Side-chain replacements in a minibinder for ferrous iron transport protein A

On bacterial ferrous iron transport protein A, the binder covers a surface that runs from a partly hydrophobic helix, across strands bearing charged and polar side chains, to a loop with two prolines.

Target sequence: MKTLDSLKVGETTKVVSVHGEHTALRRRLLDMGLTPDTEVSITRMAPLGDPIELSLRGYSLTIRKSDASLVEVL

Starting minibinder, 83 residues: SKVEEILRIKEEVQAKLISRKEMEEIIEKLKGLGIVTEIPNTIDPDIHEFKFIADNVLFTVLFSLDDDGENFYAYVFVDGPVQ

None of these binders has been made or assayed, so all structures and binding outcomes are computed.

The target's helix presents R28, L29 and M32, its strands R44, E53 and L61 to I63, and its loop A46 to P51. Each mutant is built from the best design so far and compared with it, and only improvements are carried forward.

If you try E49->Q in the binder, what outcome for binding do you anticipate?

Prediction: A decline. On the binder's third strand, E49 hydrogen-bonds to target T62 while lying near the like charge of target E53. Glutamine should ease that repulsion, yet the mutant has no reliable modelled pose, which suggests that the carboxylate is worth more than it costs.

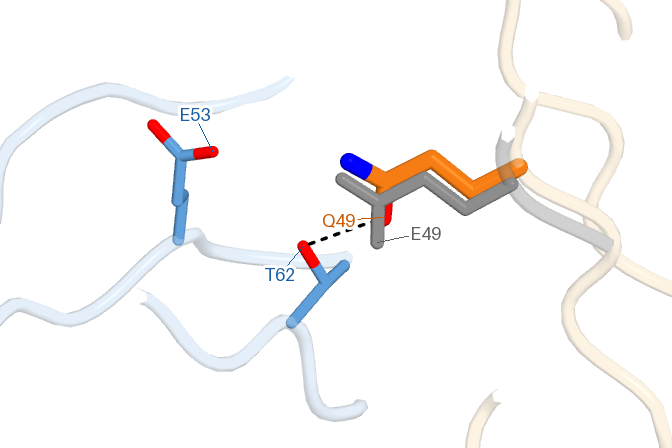
E49->Q near target E53 and T62, with the old side chain gray, the new one orange and target residues blue. These views use one predicted model apiece and draw its polar contacts as dashes; only those that persist from model to model count as bonds in the text.

Do E49->T, Y75->I, F77->D and D79->E together make a better or a worse binder?

Prediction: A far worse binder, with no dependable pose. Besides E49, this alters the binder's fifth strand, where Y75 and F77 cover target A46 and P47, and D79 pairs with target R44. Losing both rings is plausibly costly, but no single replacement can be blamed.

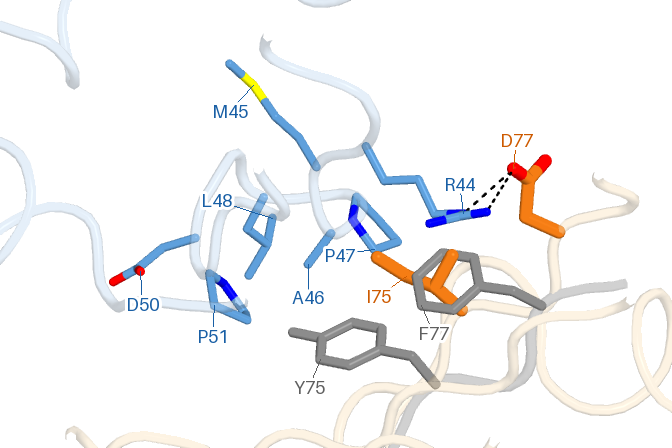
Y75->I and F77->D beside target R44 to L48, D50 and P51.

Would one expect the I43->K mutant to bind less well than the best design so far?

Prediction: Yes, much weaker binding is expected. I43 reaches from a binder loop in among target R28, L29, M32, L61 and I63. The mutant's placement is uncertain, but lysine would bring a charge into this mostly nonpolar pocket, next to an arginine.

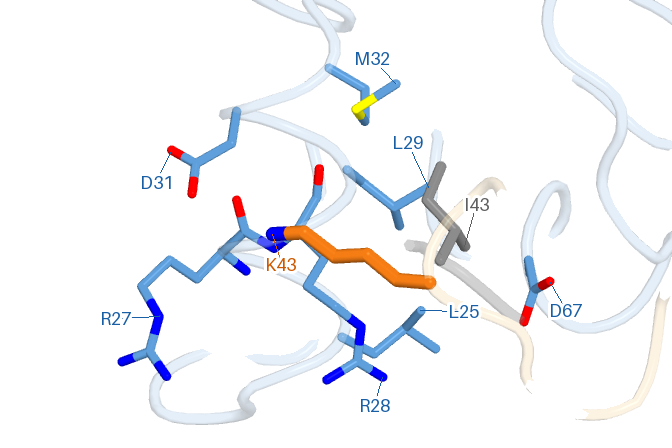
I43->K overlaid on the earlier pose, near target R28, L29 and M32.

How does combining Q14->Y, I43->E, Y75->Q and F77->L change affinity?

Prediction: It probably lowers it sharply, and no convincing complex emerges. Binder Q14 only grazes target P47. Likelier causes are a charge in the pocket that holds binder I43 and the loss of two rings from against the target loop, though these effects cannot be separated.

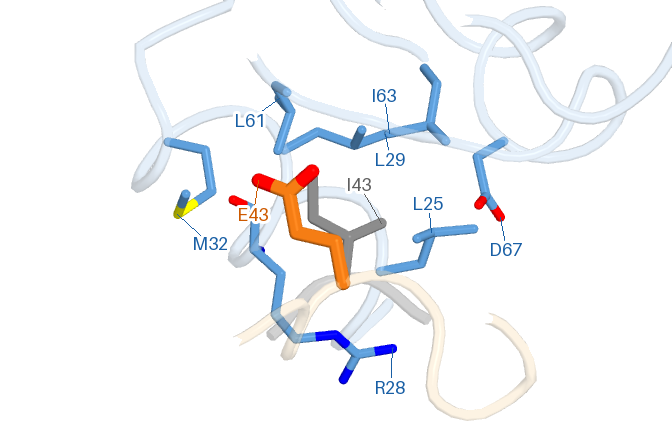
I43->E overlaid on the earlier pose, among target L29, M32, L61 and I63.

What do you anticipate for binding if you try K51->R?

Prediction: Essentially no change. On the binder's third strand, either side chain forms a salt bridge with target E53 and sits near the positive target R44. The balance of attraction and repulsion appears preserved, and K51 stays.

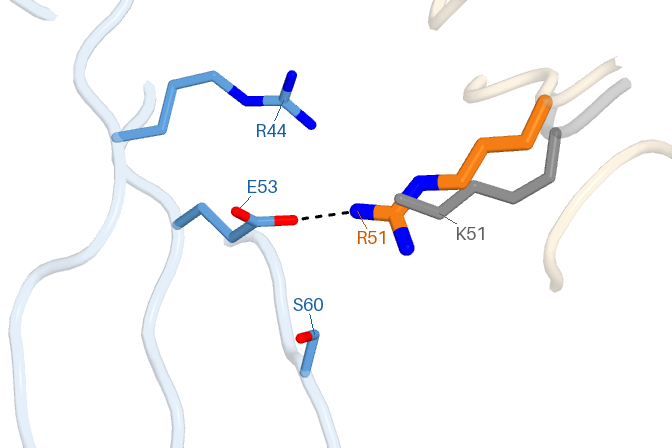
K51->R with target R44, E53 and S60.

Can you assess whether F77->V gives a better or a worse binder?

Prediction: A much worse binder. The binder's F77 ring lies against target R44, A46 and P47. Valine yields no trustworthy pose and is probably too short to span that patch.

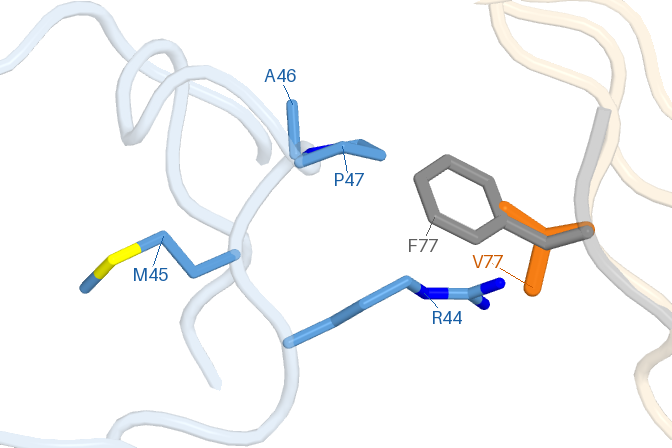
F77->V overlaid on the earlier pose, beside target R44 to P47.

Should E49->H be expected to weaken binding?

Prediction: Yes, greatly. The model cannot place this mutant with confidence. A rigid imidazole can form hydrogen bonds, but perhaps not in the geometry that binder E49 offers target T62.

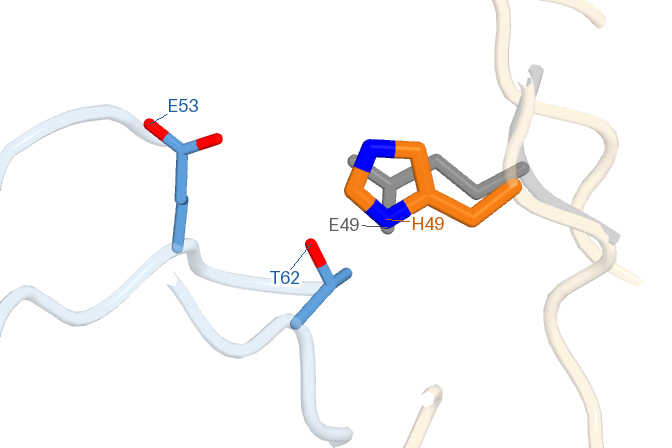
E49->H overlaid on the earlier pose, near target E53 and T62.

What does E49->S do to affinity for the target?

Prediction: It probably lowers it substantially. The bound arrangement is unresolved, but serine's hydroxyl stays close to the binder's strand and may fall short of target T62, which glutamate reaches.

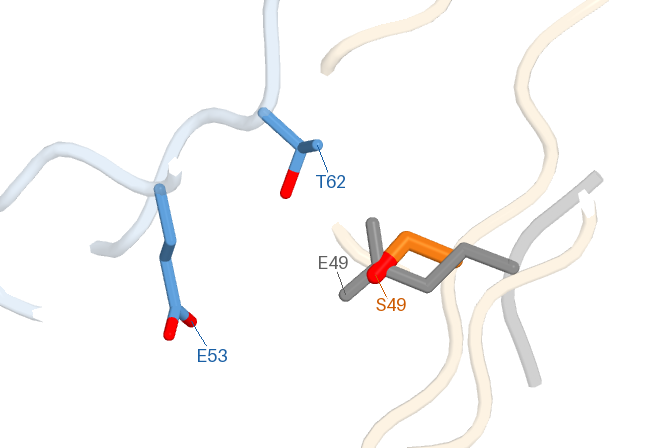
E49->S with target E53 and T62.

If you try L62->Y, what outcome do you expect?

Prediction: A decline in binding. On the binder's fourth strand, L62 nestles against target P51 and T62. Tyrosine gives no firm pose, and its larger ring and polar tip may fit poorly in a space that suits leucine.

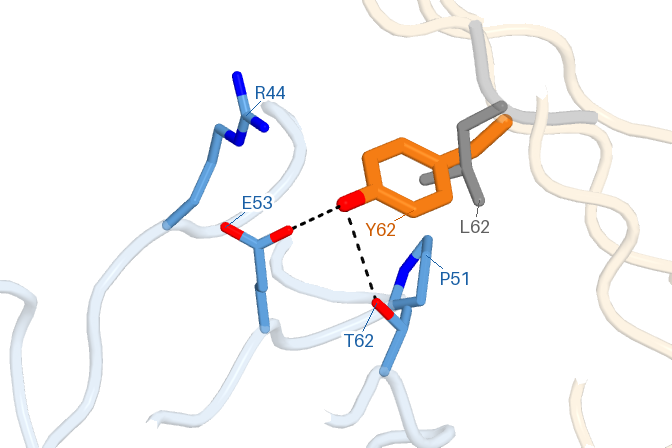
L62->Y among target R44, P51, E53 and T62.

Does F77->M turn this into a better or a worse binder?

Prediction: A worse binder, without a reliable pose. The loss is smaller than with valine, perhaps because methionine can reach further toward target R44, A46 and P47, although it lacks phenylalanine's flat face.

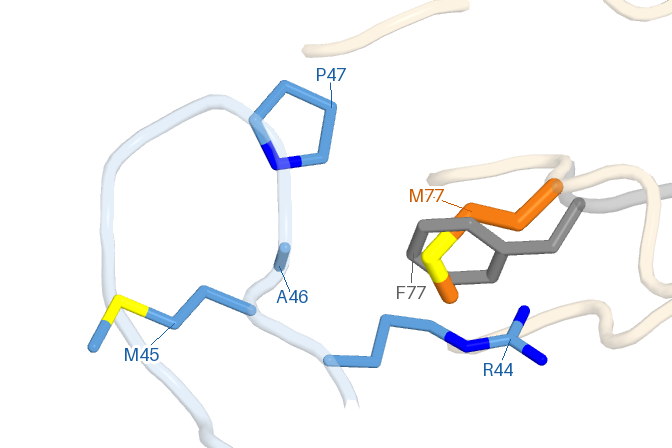
F77->M beside target R44 to P47.

Would one anticipate weaker binding from E49->K?

Prediction: Yes, far weaker. A positive charge near target E53 looks attractive on paper, yet no credible complex results. Lysine cannot accept a hydrogen bond from target T62 as glutamate can, and it might also repel the binder's own K51.

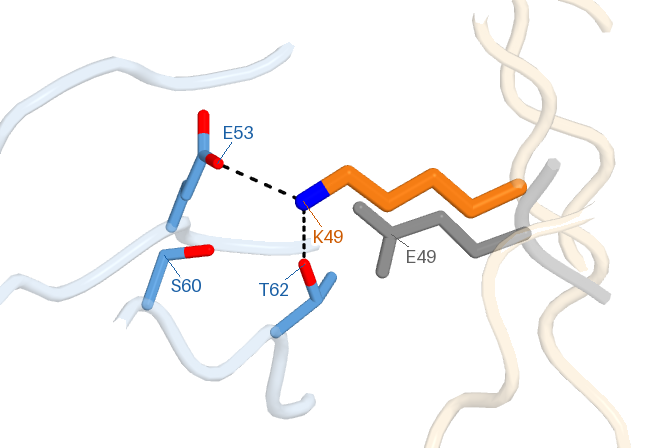
E49->K with target E53, S60 and T62.

How do A15->Y, D44->R, E49->S and Y75->V jointly change affinity?

Prediction: They probably lower it greatly, leaving the pose undetermined. Beforehand, binder A15 touches target L48, binder Y75 covers target A46 and P47, and binder D44 forms a salt bridge with target R64, which arginine would likely repel. E49->S is very damaging alone, so the others' share is unknown.

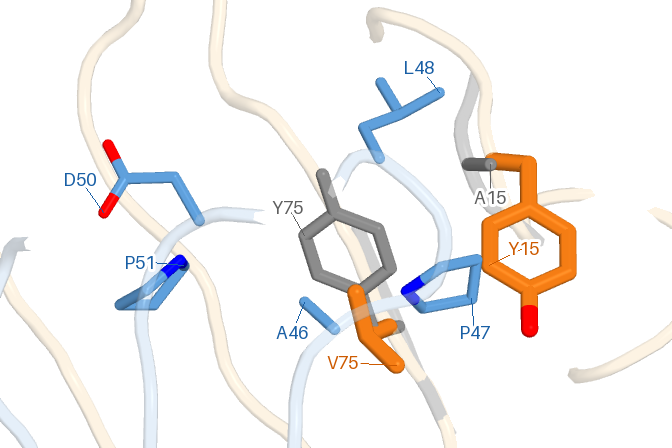
Y75->V and A15->Y overlaid on the earlier pose, near target A46, P47 and L48.

What outcome for binding do you anticipate from S64->M?

Prediction: An improvement. On the binder's fourth strand, serine meets only target P51, whereas methionine also lies against target D50 and R64. The longer, flexible side chain presumably buries more surface, outweighing a lost contact between binder I47 and target T62. This mutant becomes the best design so far.

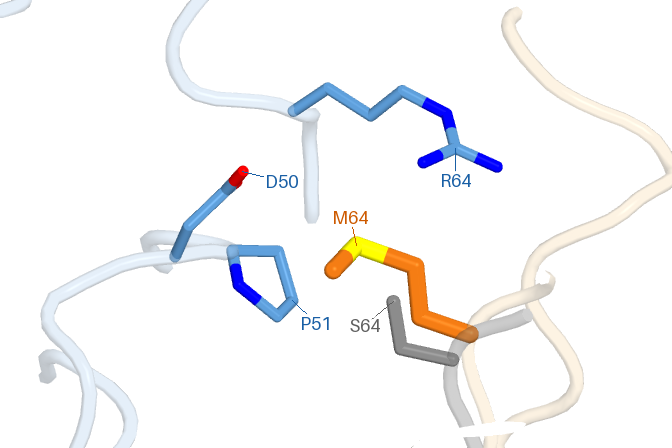
S64->M with target D50, P51 and R64.

Would you judge that Y75->N makes a better or a worse binder?

Prediction: A worse binder. In the best design so far, Y75 rests on target A46 and P47 and hydrogen-bonds to the backbone of target D50. Asparagine merely brushes the first two. Binder Y73 also loses target L48, and binder F77 trades target P47 for M45, suggesting that the tyrosine helps seat the whole strand.

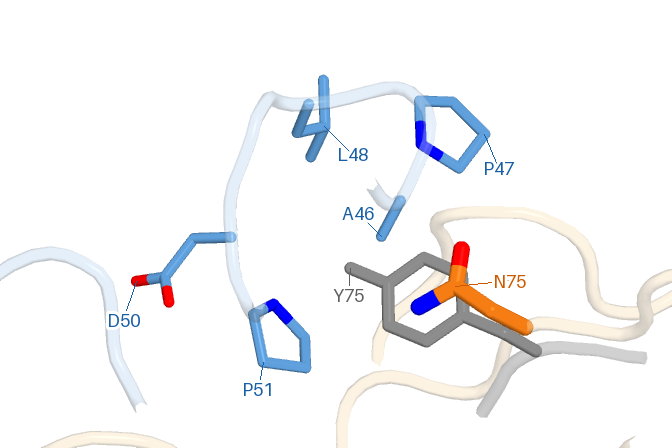
Y75->N beside target A46, P47 and D50.

Is the L62->A mutant expected to bind less well than the best design so far?

Prediction: Yes, by a wide margin. No pose is well supported, but trimming the binder's leucine to a methyl group would likely leave a gap against target P51 and T62. Taken with the tyrosine result, this points to a need for a mid-sized hydrophobic residue.

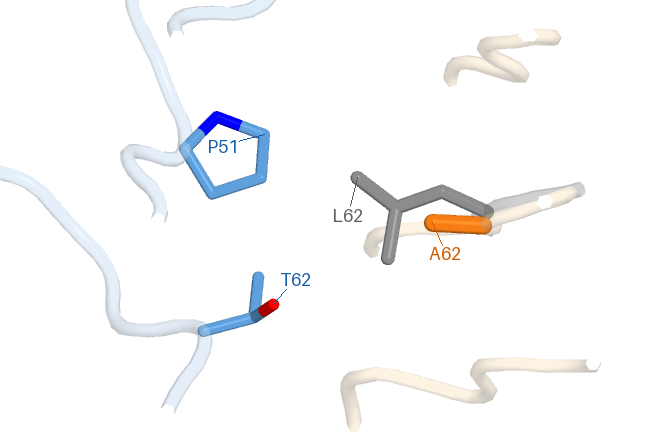
L62->A with target P51 and T62.

How does E49->L affect affinity?

Prediction: It probably lowers it steeply. Leucine hardly reaches target T62 and cannot hydrogen-bond to it. Binder A15, L62 and Y75 also lose their respective links to target L48, T62 and the D50 backbone. Glutamate's polar contact may therefore help align the wider interface.

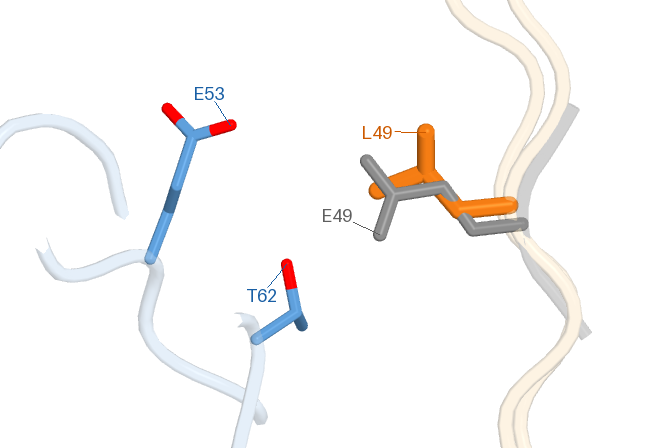
E49->L with target E53 and T62.

If you try T42->F, what do you expect for binding?

Prediction: An improvement. In the best design so far, this binder loop threonine only skims target R28 and M32. Phenylalanine settles against M32, and the affinity of aromatic rings for methionine plausibly explains the gain. F42 is carried forward with M64.

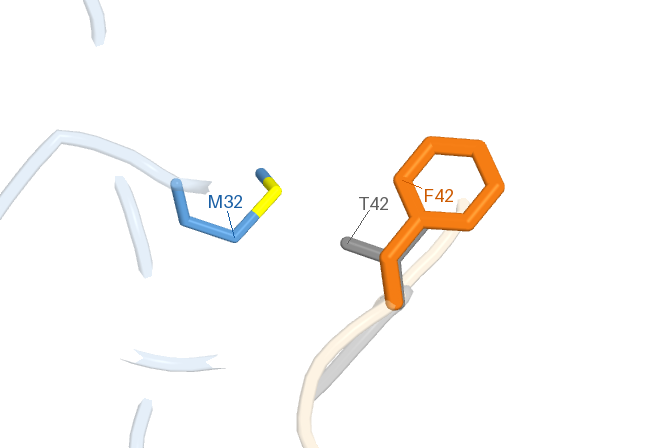
T42->F beside target M32.

Taken together, do I18->V, I43->V, F52->V and Y73->V give a better or a worse binder?

Prediction: A better binder. Binder V43 keeps the backbone hydrogen bond to target R28 and the contacts with L29, M32 and L61, while exchanging packing against R28 for I63. Binder V73 largely withdraws from target L48, which binder Y75 now meets. Binder strand positions 18 and 52 have no consistent target contact before or after.

Elsewhere, binder I47 regains target T62, while binder T60 loses target R44 and binder L62 loses target P51. These mixed shifts do not single out a cause, and all four replacements are carried forward.

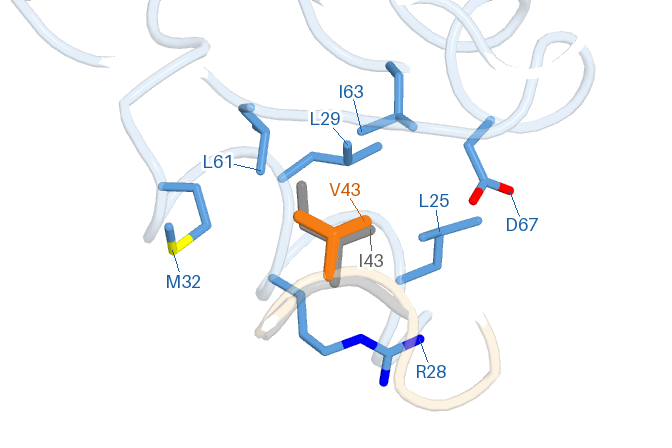
I43->V among target R28, L29, M32, L61 and I63.

Would one anticipate that F42->S weakens binding?

Prediction: Yes, severely. Serine in this binder loop still touches target M32, as phenylalanine does, so the contacts alone do not explain the drop. The ring may simply bury more of the methionine. F42 stays.

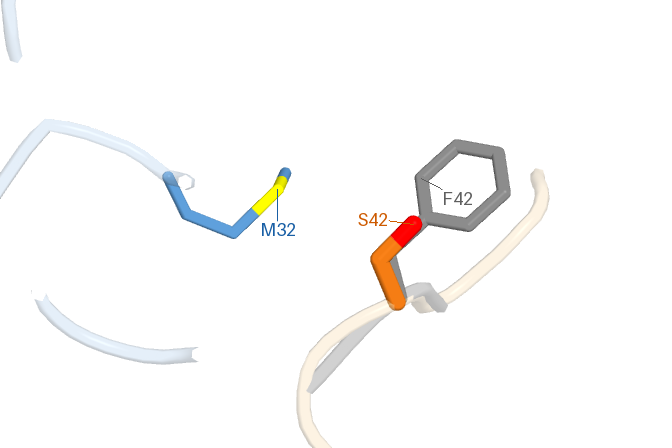
F42->S beside target M32.

The best design overall carries I18->V, T42->F, I43->V, F52->V, S64->M and Y73->V. Its interface is modelled with confidence, and it is predicted to bind far better than the starting design.

Final sequence: SKVEEILRIKEEVQAKLVSRKEMEEIIEKLKGLGIVTEIPNFVDPDIHEFKVIADNVLFTVLFMLDDDGENFVAYVFVDGPVQ

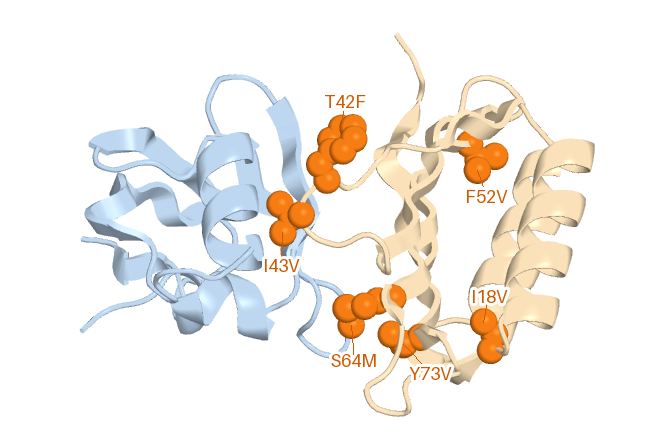
The final complex, with the target pale blue, the binder pale orange and side chains that differ from the start as orange spheres.

Against this target, the predictions favor well-fitted hydrophobic side chains around one demanding polar contact. At the target helix, they prefer phenylalanine at binder position 42 and valine or isoleucine at 43. Along the target's proline-bearing loop and adjoining strands, they prefer leucine at binder position 62, methionine at 64, and aromatic rings at 75 and 77.

The polar contact joins binder E49 to target T62. Every alternative tried is predicted to weaken binding, the similarly shaped glutamine least, so the nearby like charge is a poor reason to replace it. The final model also retains salt bridges from binder D44 and D79 to target R64 and R44, respectively, though neither is tested alone. In the binder, the predictions argue against a charge at 43, serine at 42, a much smaller or bulkier residue at 62, and removing the ring at 75 or 77.